Designing an antibody Fv against an SMI1/KNR4 family protein

The target is an SMI1/KNR4 family protein from Pseudomonadota: MRRYHSHLGRDIVLTGGSARDLAPGQFGVLAIDGGAGGWSVVHKGPDGEVVELNNEMHFELPEEALGFVKELIGLMASEDPAA

The starting Fv, with VH and VL each numbered sequentially: VH: QVQLVQSGAEVKKPGSSVKVSCKASGGSLDRYVAGWVRQAPGQGLEWVGSVIPRLNNTNYARKFQGRVTITADKSSNIAYMELTSLRFEDTAVYYCARIKVKESSSSPGGYYVGGVVWGQGTTVTVSS VL: QSALTQPPSASGSPGQSVTISCTGTYNDVEFGDSVSWYQQHAGKVPKLMIFEFSKRPSGVPDRFSGSKSGNTASLTVSGLQAEDEADYYCSSFDILRLKSVFGGGTKLTVL

Predicted starting complex, target first:
């Protein structure tokens, strides 16, 4: 099942499928073995390259993976006065 | 503005460990990347490792893997680098850096260094 | 993993232009995101001069410019001045993987 969550103007794709469900620039939370293998976090770059985040370690719960992605998006948003 | 103040110089024996601190004042480390870069006498800059304090997410240069631990305490606004099993060639100035990450406007979804604040450096001398 | 290769030295006379190259092995996605250039005067901390291949931070003179062509990033210092004499480092930073690498550095001498 594929769902979308928006955070700071960026879509986060929650899917039991593959990183092919991501458009360039999107972050994803992927269920591994329907969630039994945990939840991975990924990013698809502007050139279509997919990078697995969190040093390729999986989260036990989808909420944890989603929280990680939200915090990472917040770090990369223009919250710094110099932005 | 933000300043990074590092702990003082250290003289260590081979085989021992050193832990260098880096405290931010006038700003936060919480939503930045904290990086560690060293420079041996007469040599170039060498990346040691990085941490995102908010996420406790780290990575290290391959040559330091297994000997370095980088941590951050966001509540005290301090980052740390600990290097173990010291060798003579670890003699260097160790810099911390606060790195602002920005998204490219020309390649959305691409990220880049948008600003860097450097600490003053900590000289670590490994001598018998 | 990928080495960034810089010439060990460069020189020019006042008022001339000097270009410093930074060539990498660019077959790994870890190093495709950005190249930055740092200036370091003797005994000083490094200073960010160029980011994202060609952009200048506020306060950096426009005589410092950057470009990219293929697997080579370049820093050009035009209107060379005595205070430009320093070491210059290119750096690549894969932000999402938290991986960085520096070139070996180029000592720029103003003749």
């Amino acid at each position: 099942m594929r769902r979308y969550h928006s955070h700071l103007g960026r879509d986060i794709v929650l899917t039991g499928g593959s990183a092919r469900d991501l458009a360039p620039g999107q972050f994803g939370v992927l269920a591994i073995d329907g969630g039994a293998g945990g939840w991975s976090v990924v990013h698809k770059g502007p050139d279509g390259e997919v990078v697995e985040l969190n040093n390729e370690m999986h989260f036990e719960l989808p909420e944890e993976a989603l929280g990680f992605v939200k915090e990472l998006i917040g770090l990369m948003a223009s919250e710094d006065p110099a932005a | 503005q933000v300043q990074l103040v590092q702990s003082g110089a250290e003289v260590k024996k081979p085989g021992s460990s050193v832990k260098v601190s880096c405290k931010a004042s006038g700003g936060s480390l919480d939503r930045y990347v904290a990086g560690w870069v060293r420079q041996a006498p007469g040599q170039g800059l060498e990346w040691v490792g990085s941490v995102i304090p908010r996420l406790n997410n780290t990575n290290y240069a391959r040559k330091f893997q297994g000997r370095v631990t980088i941590t951050a305490d966001k509540s005290s606004n301090i980052a740390y680098m600990e290097l173990t099993s010291l060798r003579f060639e670890d003699t260097a100035v160790y810099y911390c850096a606060r790195i602002k990450v920005k998204e490219s406007s020309s390649s959305p979804g691409g990220y880049y260094v948008g600003g860097v604040v450097w600490g003053q450096g900590t000289t670590v001398t490994v001598s018998s | 993993q990928s080495a960034l290769t810089q010439p060990p030295s460069a020189s020019g006379s006042p008022g001339q232009s000097v270009t410093i190259s930074c060539t990498g092995t660019y077959n790994d996605v870890e190093f495709g995101d950005s190249v930055s250039w740092y200036q370091q005067h003797a005994g000083k901390v490094p200073k960010l001069m160029i980011f994202e291949f060609s952009k200048r931070p506020s306060g950096v003179p426009d005589r410092f410019s950057g470009s990219k062509s293929g697997n080579t990033a370049s820093l050009t210092v035009s209107g060379l001045q005595a205070e430009d004499e320093a070491d210059y480092y290119c750096s690549s930073f894969d932000i999402l993987r938290l991986k960085s690498v520096f070139g070996g550095g180029t000592k720029l001498t103003v003749l």

All structures and binding changes here are computed predictions, unconfirmed by measurement.

Q: Does VH I52F/G109A with VL L96E improve binding to the target?

A: No, predicted binding is far worse, so the starting design remains the incumbent, the best so far. There, VH Ile52 rests on target Leu75, the VH Gly109 backbone hydrogen-bonds to target His43, and VL Leu96 lies against target His43 and Met76. The variant cannot be placed reliably. A charge at the largely nonpolar VL 96 site may be costly, but no replacement can be blamed alone.

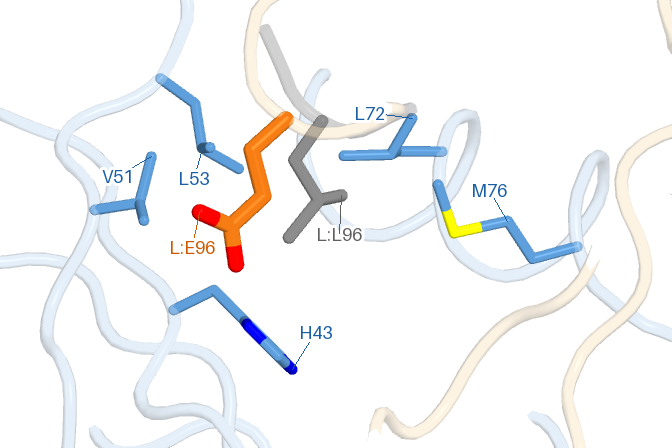
VL L96E laid onto the earlier pose near target His43, Val51, Leu53, Leu72 and Met76, with the old side chain gray, the new one orange and target residues blue. Each close-up shows one of several predicted models, with close polar atoms joined by dashes; the text goes by what most predictions agree on, which may be fewer bonds.

Q: Is VH R54Y/L55T/S107A affinity-enhancing, affinity-reducing or affinity-neutral?

A: It is predicted to be strongly affinity-reducing. In the incumbent, VH Arg54 forms a salt bridge with target Glu71, VH Leu55 nestles against the target's helical Phe68, Glu71 and Leu72, and VH Ser107 meets target Pro46. No dependable pose emerges for the variant, perhaps because it gives up a charge pair and hydrophobic surface together.

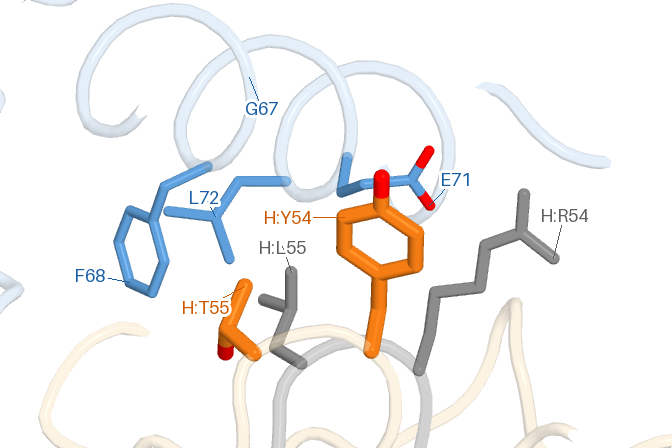
VH R54Y/L55T with target Gly67, Phe68, Glu71 and Leu72.

Q: Should VH R54K be avoided?

A: Not necessarily; it is predicted to be neutral, and the incumbent stays. Lysine keeps the positive charge and still lies against target Glu71, but the salt bridge disappears. That bridge therefore seems to contribute little by itself.

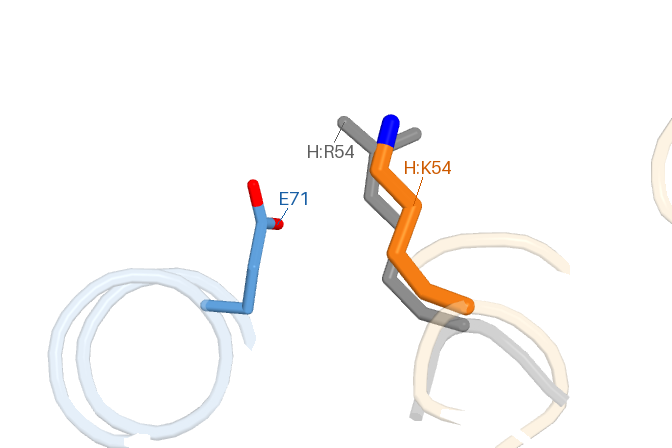
VH R54K with target Glu71.

Q: How would you characterise the impact of VH S107G on the bound state?

A: Its modelled stability is about the same, so serine stays. Glycine gives up the contact with target Pro46. Elsewhere, VH Ile52 loses target Leu75, VH Gly109 loses its bond to target His43, and VL Leu96 trades target Met76 for Leu53. The interface appears to absorb these rearrangements.

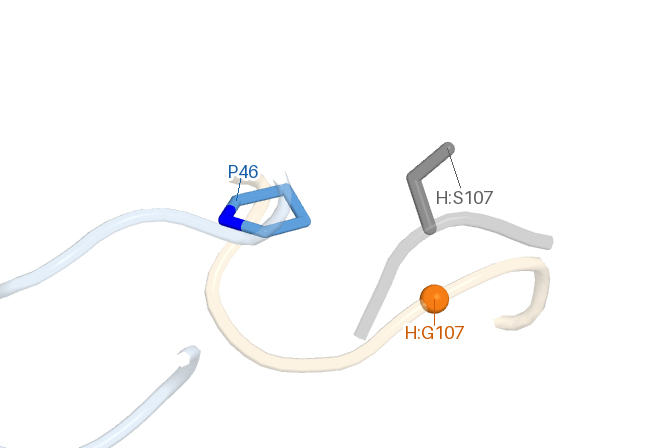
VH S107G with target Pro46.

Q: Does VH Y32N improve binding?

A: No, it makes predicted binding worse. VH Tyr32, in CDR-H1, leans on target Asp80 and hydrogen-bonds to it, whereas asparagine only grazes target Leu75. Asparagine can also donate a hydrogen bond, but it is probably too short to reach the same partner.

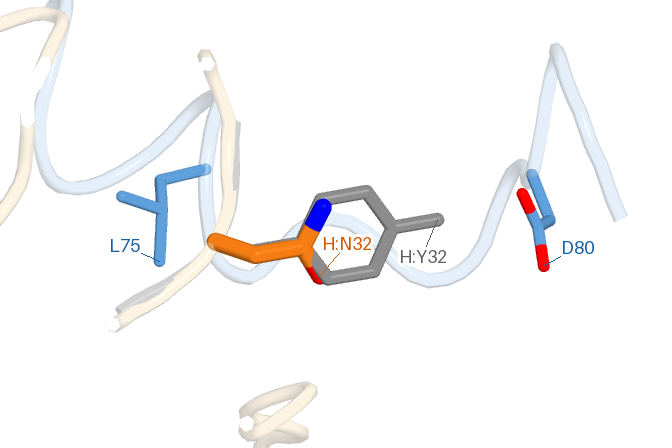
VH Y32N with target Leu75 and Asp80.

Q: Would you categorise VH R31I as enhancing, reducing or preserving affinity?

A: It reduces predicted affinity. This CDR-H1 arginine lightly brushes target Glu71, Gly74, Leu75 and Glu79, and isoleucine brushes target Leu75, Ser78 and Glu79. VH Val101 also loses target Leu75, and VH Tyr111 loses target His43. A positive charge may suit this acidic neighbourhood even without a salt bridge.

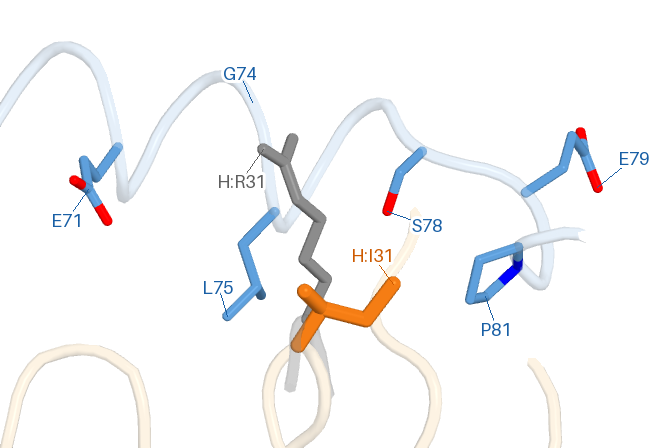
VH R31I with target Glu71, Gly74, Leu75, Ser78, Glu79 and Pro81.

Q: Should VL V29N be avoided?

A: Not necessarily; it is computed to be neutral, and is not adopted. Neither residue at this CDR-L1 position holds a lasting contact with the target, which may be why polarity matters little here. VL Leu96 picks up target Leu53 without evident benefit.

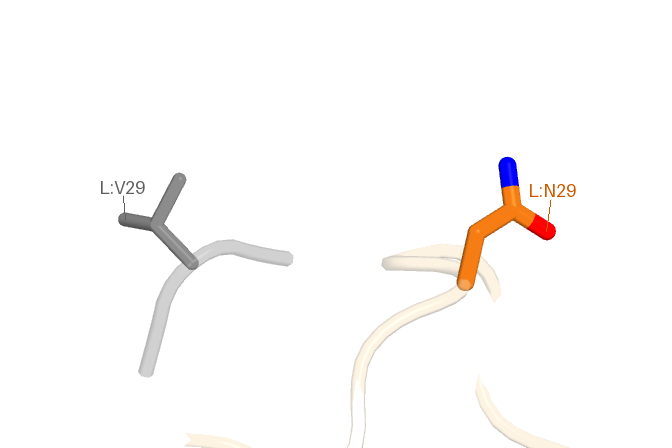
VL V29N, with the old binder laid onto the new pose and no target residue near enough to draw.

Q: What does VH Y111D do to the bound state?

A: Its predicted stability is roughly unaltered, and the incumbent stays. The CDR-H3 tyrosine lies against target Phe27, His43 and Met76, while aspartate finds no steady partner. The pose shifts, separating VH Val101 from target Leu75 and Met76 and breaking the VH Gly109 bond to target His43. Two gains may compensate: a backbone hydrogen bond between VH Glu103 and target Met76, and contact between VL Leu96 and target Leu53.

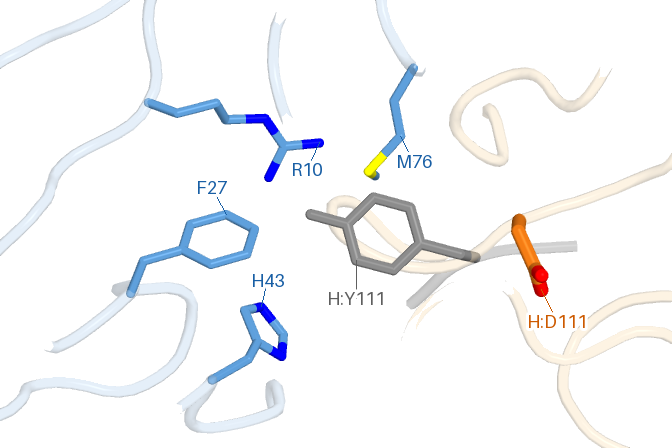
VH Y111D with target Arg10, Phe27, His43 and Met76.

Q: Does VH R54L/K102R/S107T improve binding?

A: No, binding is predicted to weaken. VH Leu54 cannot form the salt bridge and only skims target Glu71. In CDR-H3, position 102 swaps faint contacts with target Met76 and Ala83 for one with Asp80, while VH Thr107 keeps target Pro46. Loosening the hold on Glu71 is a plausible cause, though it is not isolated.

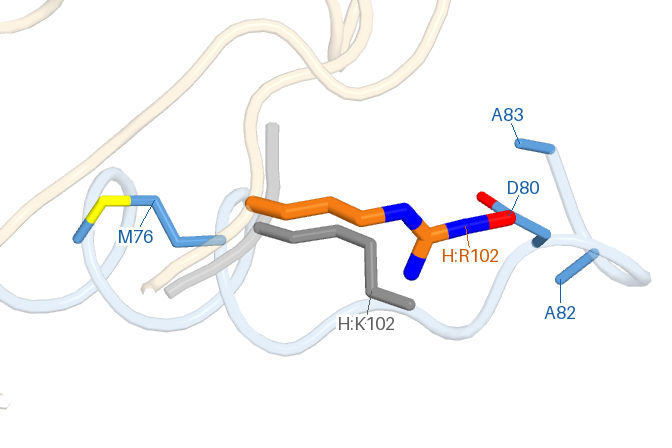
VH K102R with target Met76, Asp80, Ala82 and Ala83.

Q: Is VH L55W affinity-enhancing, affinity-reducing or affinity-neutral?

A: It is sharply affinity-reducing in the prediction. Leucine at this CDR-H2 position fits against target Phe68, Glu71 and Leu72, and with tryptophan no trustworthy pose is found. Both are hydrophobic, so the likely problem is the size and rigid shape of the indole against the helix.

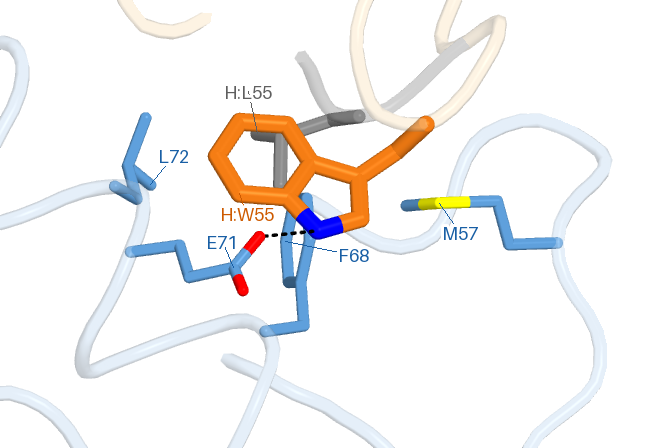
VH L55W with target Met57, Phe68, Glu71 and Leu72.

Q: Should VH Y32W/L55M/V101L be avoided?

A: Yes, predicted binding drops. Flexible VH Met55 keeps leucine's partners, but VH Trp32 loses target Asp80 and VH Leu101 loses target Leu75 and Met76. The pose shifts, also costing contacts with target Phe27, His43 and Glu71. The contacts point toward positions 32 and 101 more than 55, without settling the matter.

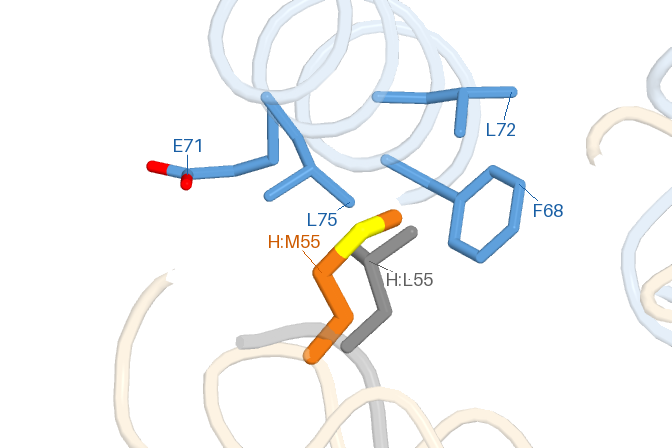
VH L55M with target Phe68, Glu71, Leu72 and Leu75.

Q: How does VH R54L/L55Y with VL V29I affect the bound state?

A: The modelled bound state is greatly destabilised. The variant has no convincing placement, so its contacts cannot be read. VL Val29 had no steady partner, so suspicion falls on the CDR-H2 pair that held target Phe68, Glu71 and Leu72. A poor fit for tyrosine would agree with the tryptophan result.

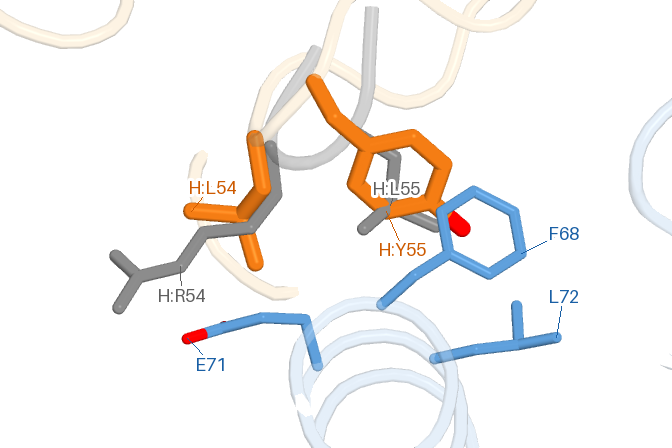
VH R54L/L55Y with target Phe68, Glu71 and Leu72.

Q: Does VL L96Y improve binding to the target?

A: Yes, predicted binding is far better, and this variant becomes the incumbent. Leucine in CDR-L3 reached target His43 and Met76; tyrosine keeps both and adds Phe27, Val51, Leu53 and Leu72. Its ring appears to fill a broad, mostly hydrophobic patch that leucine only partly covered.

The neighbouring loops adjust. VH Lys100 hydrogen-bonds to the backbone of target Leu75, and VH Glu103 settles against target Met76 with a backbone-to-backbone bond. The gains seem to outweigh the loss of backbone bonds from VH Thr58 and Gly109 to target Asn55 and His43, and of VH Val101's contact with target Leu75.

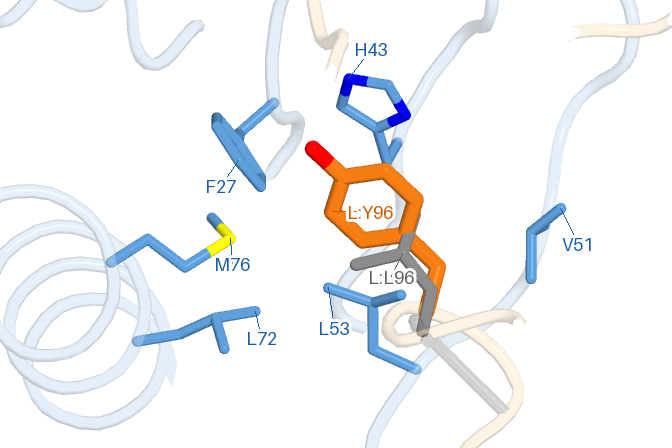
VL L96Y with target Phe27, His43, Val51, Leu53, Leu72 and Met76.

Q: How would you categorise the effect of VH E103A/G114S/G115S on affinity?

A: It is predicted to be affinity-enhancing, and all three CDR-H3 replacements join the incumbent. VH Ala103 gives up the salt bridge to target Arg10 and the packing against target Met76, but retains the backbone bond to Met76. The VH Ser104 backbone now bonds to target Arg10. VH Ser115 gains a slight touch on target Asp80, while position 114 still has no steady partner. The salt bridge looks dispensable, but the contacts do not reveal which replacement helps.

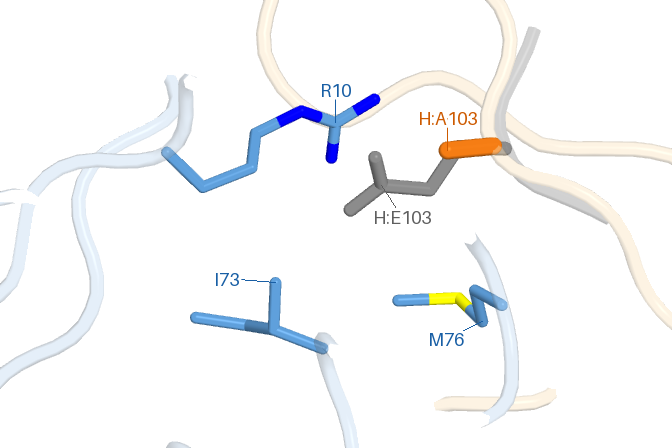
VH E103A with target Arg10, Ile73 and Met76.

Q: Should VH Y32M/L55Y/A103S be avoided?

A: Yes, computed binding drops steeply. VH Met32 stays against target Asp80 but loses the hydrogen bond and the contact with target Pro81. VH Tyr55 bonds to the backbone of target Glu71 but abandons Phe68 and Leu72, and VH Ser103 keeps its backbone bond. A new salt bridge between VH Arg98 and target Asp80 does not rescue the variant. The losses at 32 and 55 both echo earlier setbacks, and either may contribute.

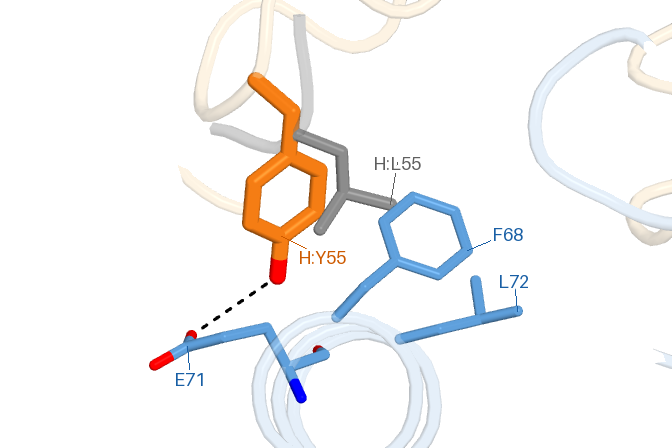
VH L55Y with target Phe68, Glu71 and Leu72.

Q: How would you characterise the impact of VH A103F on the bound state?

A: The bound state is predicted to be stabilised, making this the incumbent. Phenylalanine preserves the backbone bond to target Met76 and spreads across target Arg10, Phe27, Ile73, Met76 and Ala77. VH Tyr111 and VL Tyr96 also gain contact with that methionine, while VH Ser104 and Gly110 lose backbone bonds to target Arg10. Burying nonpolar surface under the ring probably more than repays those bonds.

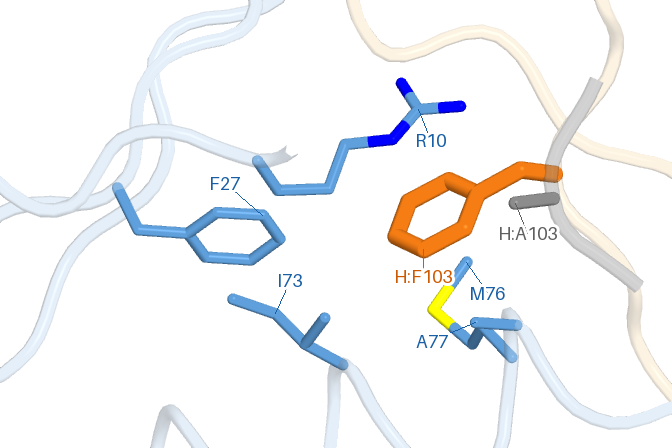
VH A103F with target Arg10, Phe27, Ile73, Met76 and Ala77.

Q: Does VH Y32D/P108N with VL Y96T improve binding?

A: No, predicted binding is far worse. VL Thr96 retains target His43, Val51 and Leu53 but loses Phe27, Leu72, Met76 and the hydrogen bond to His43. VH Asp32 loses the bond to target Asp80, which it may repel, and VH Asn108 only skims the loops around target Pro24, where proline sat snugly. VH Lys100 also loses its bonds to target Leu75 and Ser78. The damage may well be shared among the replacements.

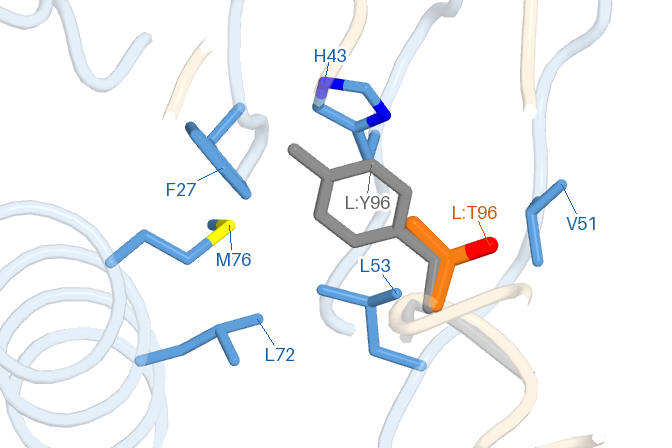
VL Y96T with target Phe27, His43, Val51, Leu53, Leu72 and Met76.

The best design overall carries VH E103F/G114S/G115S and VL L96Y, and is predicted to bind far better than the start.

Its sequences are: VH: QVQLVQSGAEVKKPGSSVKVSCKASGGSLDRYVAGWVRQAPGQGLEWVGSVIPRLNNTNYARKFQGRVTITADKSSNIAYMELTSLRFEDTAVYYCARIKVKFSSSSPGGYYVSSVVWGQGTTVTVSS VL: QSALTQPPSASGSPGQSVTISCTGTYNDVEFGDSVSWYQQHAGKVPKLMIFEFSKRPSGVPDRFSGSKSGNTASLTVSGLQAEDEADYYCSSFDIYRLKSVFGGGTKLTVL

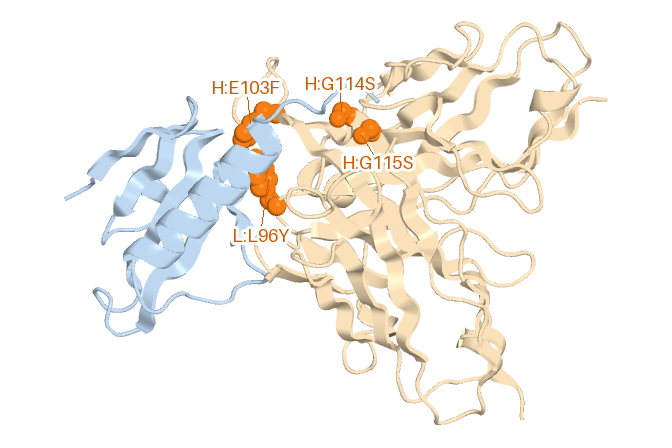
The whole final complex, with the target pale blue, the binder pale orange and side chains that differ from the start as orange spheres.

Against this target, the predictions favour aromatic rings around target Phe27 and Met76. Tyrosine at VL 96 gives the largest gain, extending to target His43, Val51, Leu53 and Leu72. Phenylalanine at VH 103 extends to target Arg10, Ile73 and Ala77 while its backbone bonds to Met76.

They also favour keeping leucine at VH 55, against target Phe68 and Leu72, and tyrosine at VH 32, which reaches target Asp80. VH Ser115 hydrogen-bonds to that aspartate too in the final design, though its own benefit is untested. Positive side chains appear to suit the acidic surroundings: arginine at VH 31, arginine or lysine at VH 54, and VH Lys102 and VL Arg97, which pair with target Glu79 and Glu49 respectively.

The predictions argue against large rings at VH 55, short polar residues at VH 32 and isoleucine at VH 31. Glutamate and threonine at VL 96 also look unfavourable, although both appear only alongside other replacements. The single replacements at VH 107, VH 111 and VL 29 make little difference in the starting design. Added bulk seems to pay where the target still has nonpolar surface to cover, and to cost where a smaller side chain already fits.